The target is a response regulator receiver domain-containing protein from Ohtaekwangia, and the binder is a nanobody; residues are numbered sequentially along each chain shown.

Target sequence: MTKKIMVVEDTPDLLQHVTDFLTMEGYDVEPCANGHEAYKRLVYSIPDLIITDLLMPKLDGFALIEKIAQDKMMRNIPIAIFSAKPPHENEARALSLNVKAFIKKPCSLDDLHEVIKSILDK

Starting nanobody, the first incumbent: QVQLVESGGGVVQTGDSLMLSCTVSGHTFGDYAVGWFRQTPRKQREFVAAIRLLDGSTIYGNSVKGRFTVSRDNAKNMVYLRMNSLKPEDTAVYFCAVSKLGIMAVDLQDLYNYWGQGTQVTVSS

The predicted pose of the binder on its target:
């Protein structure tokens, strides 16, 4: 079965670049520009993995993760955080969900793919 | 190439503090992360904490939040785990491990390329 990956990223060029790369690698990619859009889509479709930034307009990545944790249908979705900023006092919030990795930007697409494979192929 | 040696384990009482050390030798330049894990005979290996060596970023497991602190001394090639307010539930063999590429993986143990042999911590009531 084709794995579905939701990518939540508010930088349009990066979102497109990651989406194109992962699509070429054979994934079904659902790009979202912010946490609000991501949460709305999660009501209708549960991905195999969510890759999300932390600092986003409307609904930031921590708020998205917390909303996912509160929903029985969503709380087991694996999450990888892909962010330019290190976790601070919110690190316990991130680890109260099914967060598998923190990946600091910049990161090559090949390295991102290694993390994705580690989550999805196991 | 990278070698890890844990030290500082021992037997302590509930409420005590203990500091573990991980000596990281070999090719450690670049963007690496060091993770601490612990293992009891009856449970899967549990993530404790991680630190990214380049910038000092840290992540902590939920069971140790607020009680444990991970830190680094790059000049000495050392990573430390300070454990405060120890509980019998903290009894385990503690391992340090290195993840290349600065990835602080929580439960993706295959992303940690090098592992130490472990040091025993026993917390008596």
């Amino acid at each position: 079965m084709t794995k579905k990956i939701m990518v939540v990223e508010d930088t349009p060029d990066l979102l497109q670049h990651v989406t194109d790369f992962l699509t070429m690698e054979g994934y079904d990619v659902e790009p979202c520009a912010n946490g609000h859009e991501a949460y709305k889509r999660l009501v209708y479709s549960i991905p195999d993995l969510i890759i999300t930034d932390l600092l986003m307009p409307k609904l930031d990545g921590f708020a998205l993760i917390e909303k996912i944790a509160q929903d029985k249908m969503m709380r087991n979705i694996p999450i990888a955080i892909f962010s330019a900023k290190p976790p601070h006092e919110n690190e316990a919030r991130a680890l109260s969900l099914n967060v598998k990795a923190f990946i600091k930007k910049p990161c090559s697409l090949d390295d991102l793919h290694e993390v994705i494979k580690s989550i999805l192929d196991k | 190439q990278v070698q890890l040696v844990e030290s500082g384990g021992g037997v302590v009482q509930t409420g005590d503090s203990l500091m573990l050390s991980c000596t990281v030798s070999g090719h450690t330049f670049g963007d690496y992360a060091v993770g601490w894990f612990r293992q009891t005979p009856r449970k899967q290996r549990e993530f404790v904490a991680a630190i990214r060596l380049l910038d000092g970023s840290t992540i902590y497991g939920n069971s140790v939040k607020g009680r444990f602190t991970v830190s680094r001394d790059n000049a000495k090639n050392m990573v430390y785990l300070r454990m405060n307010s120890l509980k019998p539930e903290d009894t385990a063999v503690y391992f340090c491990a290195v993840s290349k590429l600065g990835i602080m993986a929580v439960d993706l143990q295959d992303l940690y390329n090098y592992w130490g042999q472990g040091t025993q911590v026993t917390v008596s009531s």

The structures and binding outcomes described here are all computed; however plausible they look, none has been measured.

The first variant carried D55N, a change in CDR2, and its predicted affinity was lower than the incumbent's. In the starting design, the binder's Asp55 formed a salt bridge with Lys104, which lies on a strand of the target. Asparagine is close to aspartate in size but has no charge, so it could not keep that bridge, and the model did not place Asn55 with confidence. Losing the charge attraction is the likely reason for the drop. The incumbent stayed as it was.

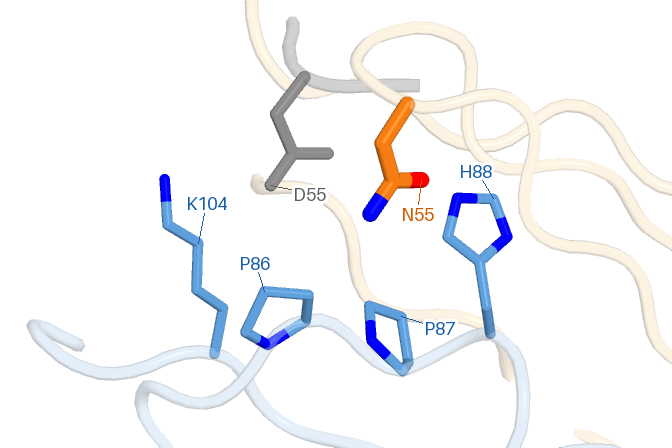
Close-up of D55N, with the old side chain in gray, the new one in orange and the target's Pro86, Pro87, His88 and Lys104 in blue. Only one of the repeated predictions is pictured each time, with dashes for its possible hydrogen bonds; the description keeps to bonds found in a majority of the models.

The next variant, L108E, altered the middle of CDR3, and it too was expected to be a weaker binder than the unchanged starting design. Leu108 had packed against the target's Lys100, Ser118 and Ile119, a patch where a loop meets a helix. The position of Glu108 was uncertain in the model. A nearby lysine might seem to welcome a glutamate, but the result suggests that any such attraction did not make up for putting a charge where a greasy side chain had been. The incumbent was kept.

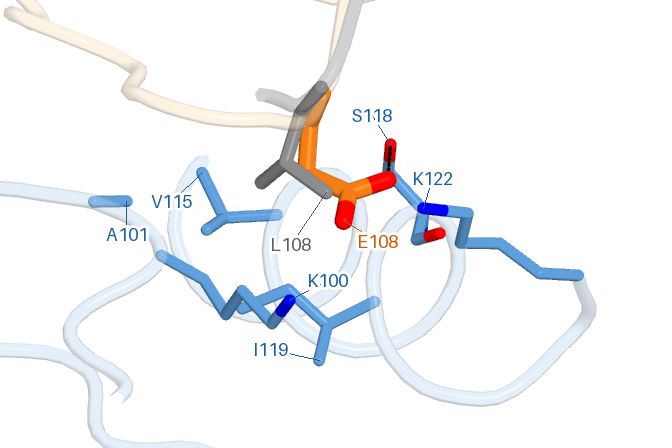
Close-up of L108E, with the target's Lys100, Ala101, Val115, Ser118, Ile119 and Lys122.

D107N, one residue earlier in CDR3, left predicted affinity essentially unchanged. Asp107 had packed on the target's Lys100 and formed a salt bridge with it. Asn107 lacks the charge for that bridge, and its own placement was not reliable. Since the prediction hardly moved, the charge at this position probably contributed little, in contrast to the loss seen when Asp55 was neutralized. With no gain to carry forward, the incumbent remained the starting design.

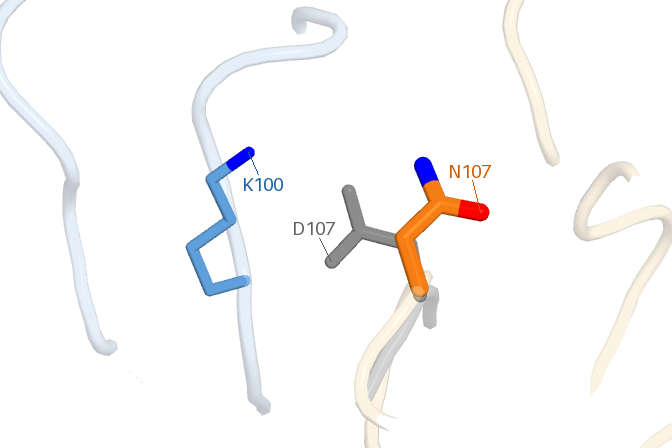
Close-up of D107N, with the target's Lys100.

Next came a double variant, I59T/D107W, with one change in CDR2 and one in CDR3. A loss in affinity was predicted relative to the incumbent. Ile59 had packed on the target's Phe102, while Asp107 had its contacts with Lys100. Neither replacement was confidently placed. Threonine is smaller and more polar than isoleucine, which could weaken packing on an aromatic ring, but tryptophan is also a drastic swap for aspartate. The pair was tested only together, so the blame cannot be divided. Neither change was carried forward.

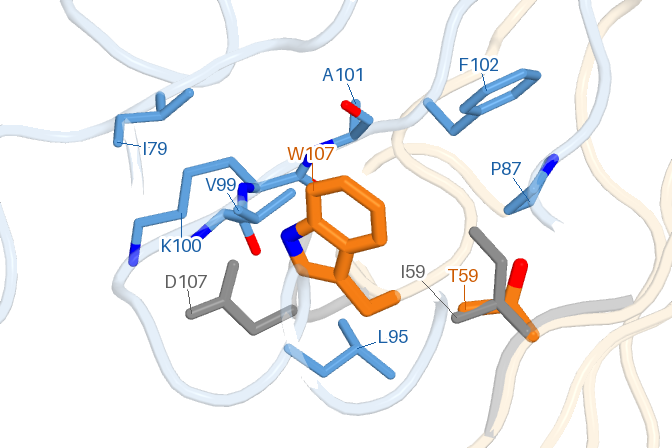
Close-up of D107W and I59T, laid onto the earlier design's pose, with the target's Ile79, Pro87, Leu95, Val99, Lys100, Ala101 and Phe102.

L101A shortened a side chain near the start of CDR3, and predicted affinity increased. Leu101 had packed on Asp111, an acidic residue on a target helix; Ala101 made only slight contact with it. Less contact therefore went with a better prediction. A plausible reading is that a large greasy side chain was a poor match for a charged neighbor, and that a small one avoided the mismatch. This variant became the new incumbent, so Ala101 was present in every later design.

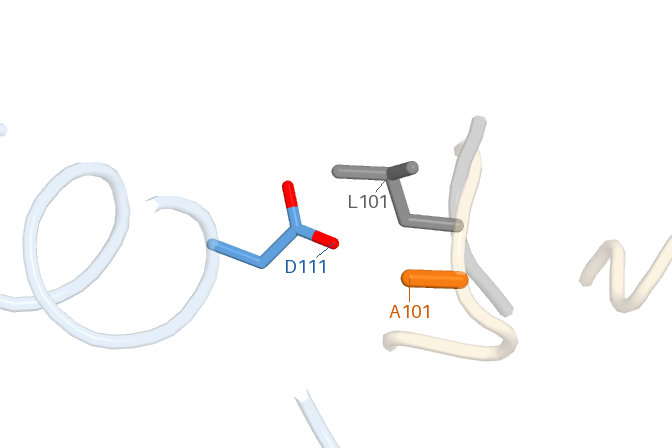
Close-up of L101A, with the target's Asp111.

Two CDR3 changes followed together, K100M/I103H, and the variant was expected to be a weaker binder than the L101A incumbent. In that incumbent, the binder's Lys100 made salt bridges with the target's Asp111 and Glu114. Met100 has no charge and held no steady contact with the target. At the other position, the binder's Ile103 had packed on the target's Val115; His103 still did so, and also packed on the target's own Ile103. Elsewhere, the binder's Asp31 gained a salt bridge with the target's Lys104. Loss of the lysine's charge may have outweighed these gains, but the pair does not isolate either change. The incumbent stood.

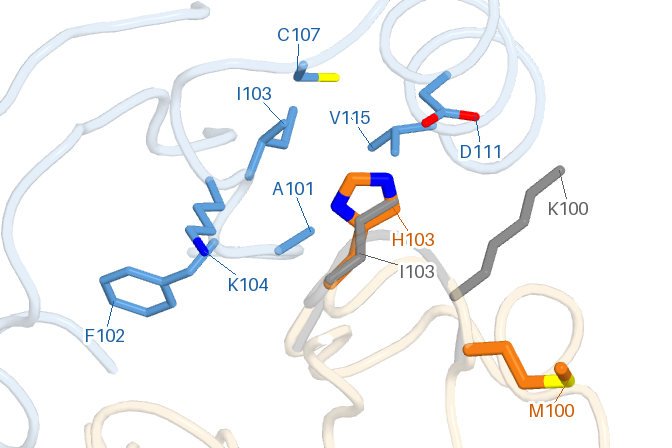
Close-up of I103H and K100M, with the target's Ala101, Phe102, Ile103, Lys104, Cys107, Asp111 and Val115.

L108N returned to the middle of CDR3, this time with an uncharged polar side chain, and the predicted loss in affinity was large. As before, the leucine had packed on Lys100, Ser118 and Ile119 of the target, and the model could not settle on a position for its replacement. Asparagine carries no charge, so charge alone cannot explain why substitutions here did badly. Polarity in a spot suited to a nonpolar side chain is the simpler inference. Leu108 was retained.

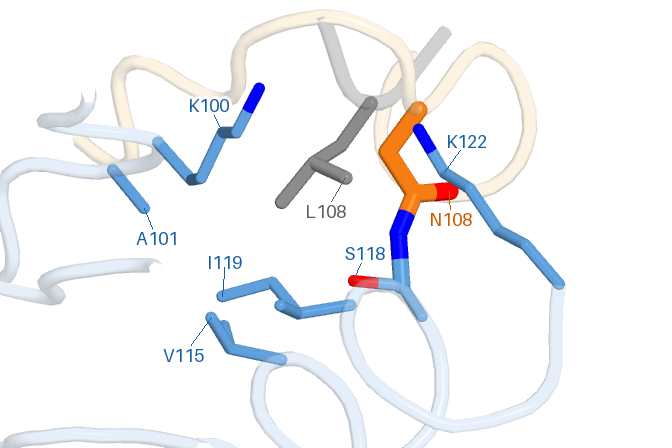
Close-up of L108N, with the target's Lys100, Ala101, Val115, Ser118, Ile119 and Lys122.

T58K/L111E paired a CDR2 change with one late in CDR3, and its predicted affinity was much lower. Thr58 had only light contact with the target's Pro87 and Ala92. Leu111 was more engaged, packing on Glu114, Val115 and Ser118 along a helix. Both new side chains were poorly resolved in the model. Glu111 would bring a negative charge toward the target's negative Glu114, a plausible source of trouble, though Lys58 could also have contributed. The incumbent still carried Thr58 and Leu111.

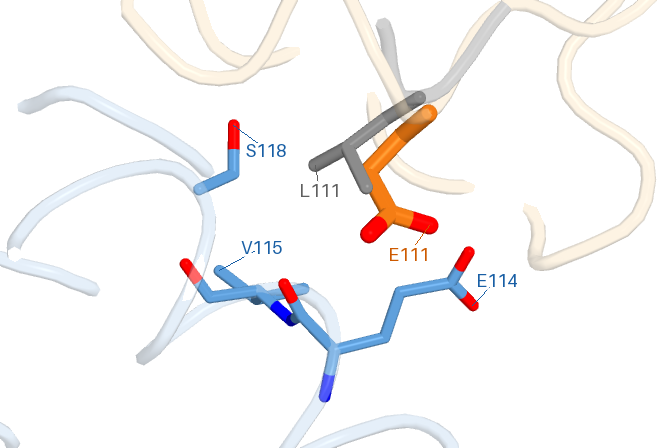
Close-up of L111E, laid onto the earlier design's pose, with the target's Glu114, Val115 and Ser118.

In CDR2, I59Y was also expected to bind more weakly than the incumbent. By this stage Ile59 was only grazing the target's Pro87 and Leu95, rather than packing on Phe102 as it had in the starting design. Tyr59 is larger, aromatic and partly polar, and its pose was not dependable. Its bulk or its hydroxyl may have suited this largely nonpolar spot poorly, but the contacts cannot say which. Ile59 remained.

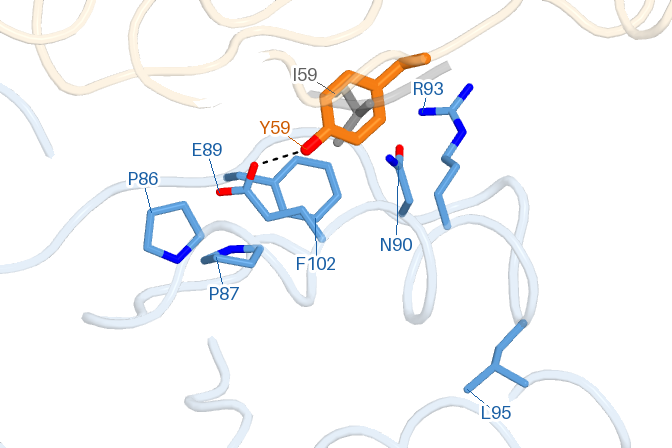
Close-up of I59Y, with the target's Pro86, Pro87, Glu89, Asn90, Arg93, Leu95 and Phe102.

The variant R52K/G102E joined a CDR2 change to a CDR3 change, and a large loss in affinity was predicted. Arg52 had packed on the target's Lys104 despite their like charges, and Lys52 would keep the positive charge. Gly102 had made slight contact with the target's Phe102; glutamate adds both bulk and negative charge there. The model gave no trustworthy position for either new side chain. Glu102 is the more radical replacement, but nothing here separates its effect from that of Lys52. Both changes were dropped.

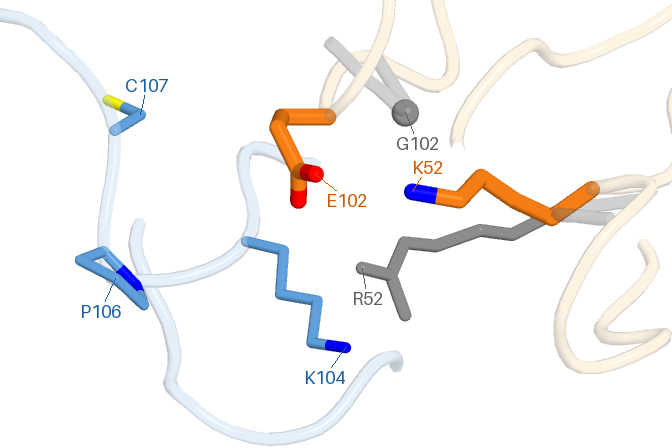
Close-up of G102E and R52K, with the target's Lys104, Pro106 and Cys107.

T58P/S99N combined a change in CDR2 with one at the start of CDR3, and predicted affinity was higher than the incumbent's. The contacts offer no clear explanation. Pro58 touched the target's Pro87 and Ala92 as lightly as Thr58 had, and neither Ser99 nor Asn99 held a steady contact. The gain belongs to the pair, because neither change was tried alone. Both were carried forward, making the new incumbent L101A/T58P/S99N.

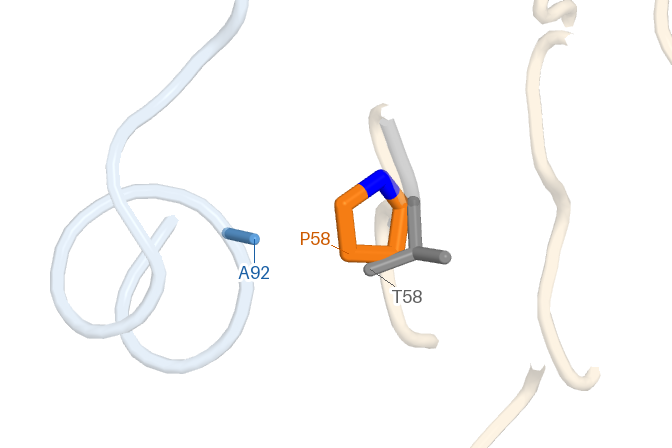
Close-up of T58P, with the target's Ala92.

L108Q, made on that new incumbent, was predicted to be a far weaker binder. Leucine's packing on the target's Lys100, Ser118 and Ile119 was again replaced by a side chain without a confident position. Glutamine is longer than asparagine and, like it, uncharged. With glutamate, asparagine and glutamine all predicted to weaken binding, the shared feature is polarity, not one particular charge or length. Leu108 stayed in place.

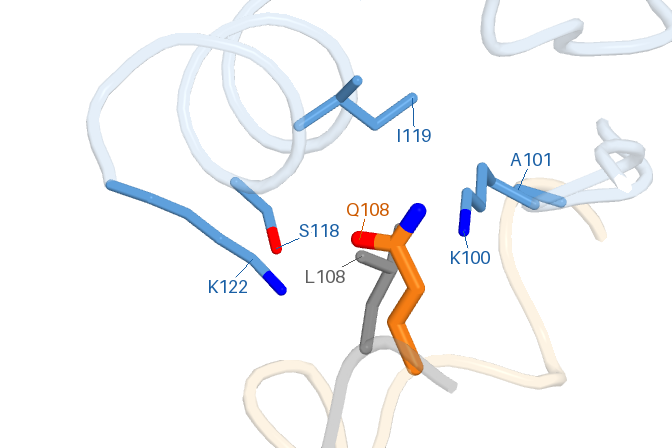
Close-up of L108Q, laid onto the earlier design's pose, with the target's Lys100, Ala101, Ser118, Ile119 and Lys122.

L111F swapped one nonpolar CDR3 side chain for a larger, aromatic one, and predicted affinity decreased sharply. Phe111 still packed on the target's Glu114, Val115 and Ser118, just as Leu111 had. The differences lay nearby: Leu108 no longer packed on the target's Lys100, and Asp110 lost its hydrogen bond to Ser118. In CDR2, Asp55 gained packing on Pro86, and Pro58 on Glu89 and Ala92. The extra bulk of phenylalanine may have disturbed its CDR3 neighbors, at a cost the CDR2 contacts did not repay. The incumbent kept Leu111.

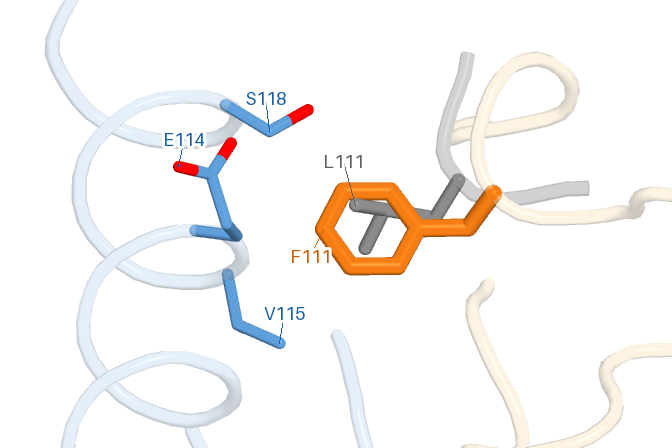
Close-up of L111F, with the target's Glu114, Val115 and Ser118.

I59M, in CDR2, brought a predicted gain in affinity. In the incumbent, Ile59 had packed on the target's Leu95; Met59 packed instead on Phe102, on a neighboring strand. Arg52 also gained packing on Phe102, and Pro58 on Glu89 and Ala92. Methionine is nonpolar, long and flexible, which probably helped it suit this surface better than the other side chains tried there. The change was kept, and the incumbent became L101A/T58P/S99N/I59M.

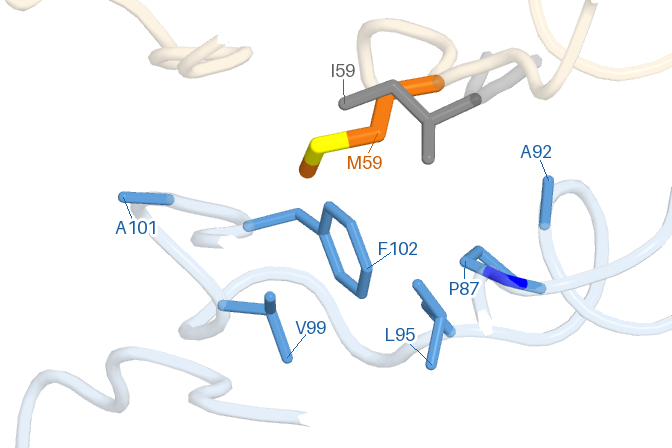
Close-up of I59M, with the target's Pro87, Ala92, Leu95, Val99, Ala101 and Phe102.

K100R, near the start of CDR3, made no real difference to predicted affinity. In this incumbent, the binder's Lys100 had no steady contact with the target, and neither did Arg100. The only gain noted was Ser57 packing on the target's Pro87. Because lysine and arginine are both positively charged, a neutral result is unsurprising. The incumbent was left unchanged.

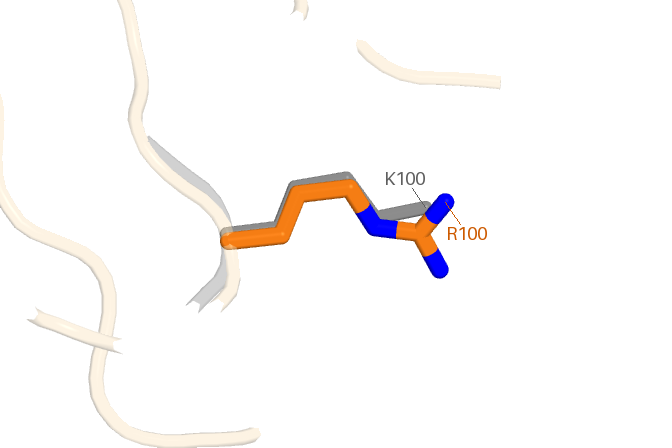
Close-up of K100R, where no target residue is close enough to be drawn.

The best design overall was therefore the incumbent carrying L101A, T58P, S99N and I59M, which was expected to be a far stronger binder than the starting nanobody.

Final design: QVQLVESGGGVVQTGDSLMLSCTVSGHTFGDYAVGWFRQTPRKQREFVAAIRLLDGSPMYGNSVKGRFTVSRDNAKNMVYLRMNSLKPEDTAVYFCAVNKAGIMAVDLQDLYNYWGQGTQVTVSS

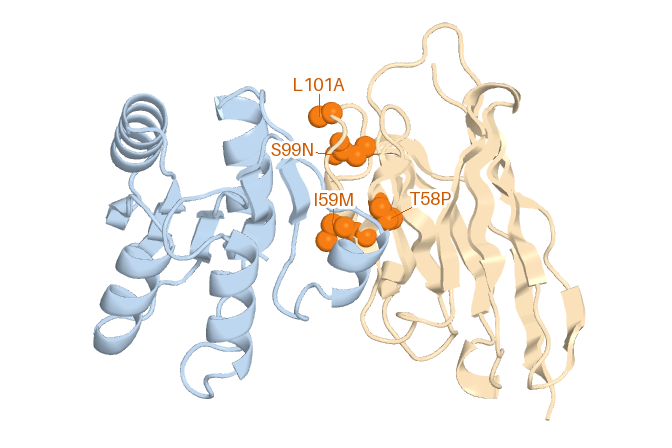
The whole final complex, with the target in pale blue, the binder in pale orange and the side chains that differ from the start shown as orange spheres.

For this target, the predictions favor a nonpolar CDR3 anchored by Leu108, against Lys100, Ser118 and Ile119, and by Leu111, against Glu114, Val115 and Ser118. Polar replacements at 108 all fared worse, and extra bulk at 111 was costly. Glutamate at 111 also looks unwise, though it was tested only alongside T58K. At position 101, small alanine was preferred to leucine beside Asp111.

In CDR2, position 59 favors a flexible nonpolar side chain such as methionine, which packs on Phe102; tyrosine did worse, and threonine did so only in a pair. Asp55 is best kept, although in the final model it packs on Pro86 and its salt bridge with Lys104 is no longer seen. Pro58 packs on Glu89 and Ala92, but its benefit cannot be separated from that of Asn99. Charge at 107 seems to matter little, and lysine and arginine are interchangeable at 100.

Other contacts were never tested by a change: the backbone pairing of Met104 with Phe102 and of Val106 with Lys100, the hydrogen bond from Asp110 to Ser118, and the framework contacts of Tyr60, Lys65, Phe68 and Thr69 around Glu89, Arg93 and Leu95. Preserving them is the cautious choice. What the predictions most consistently advise against is a polar side chain in place of Leu108.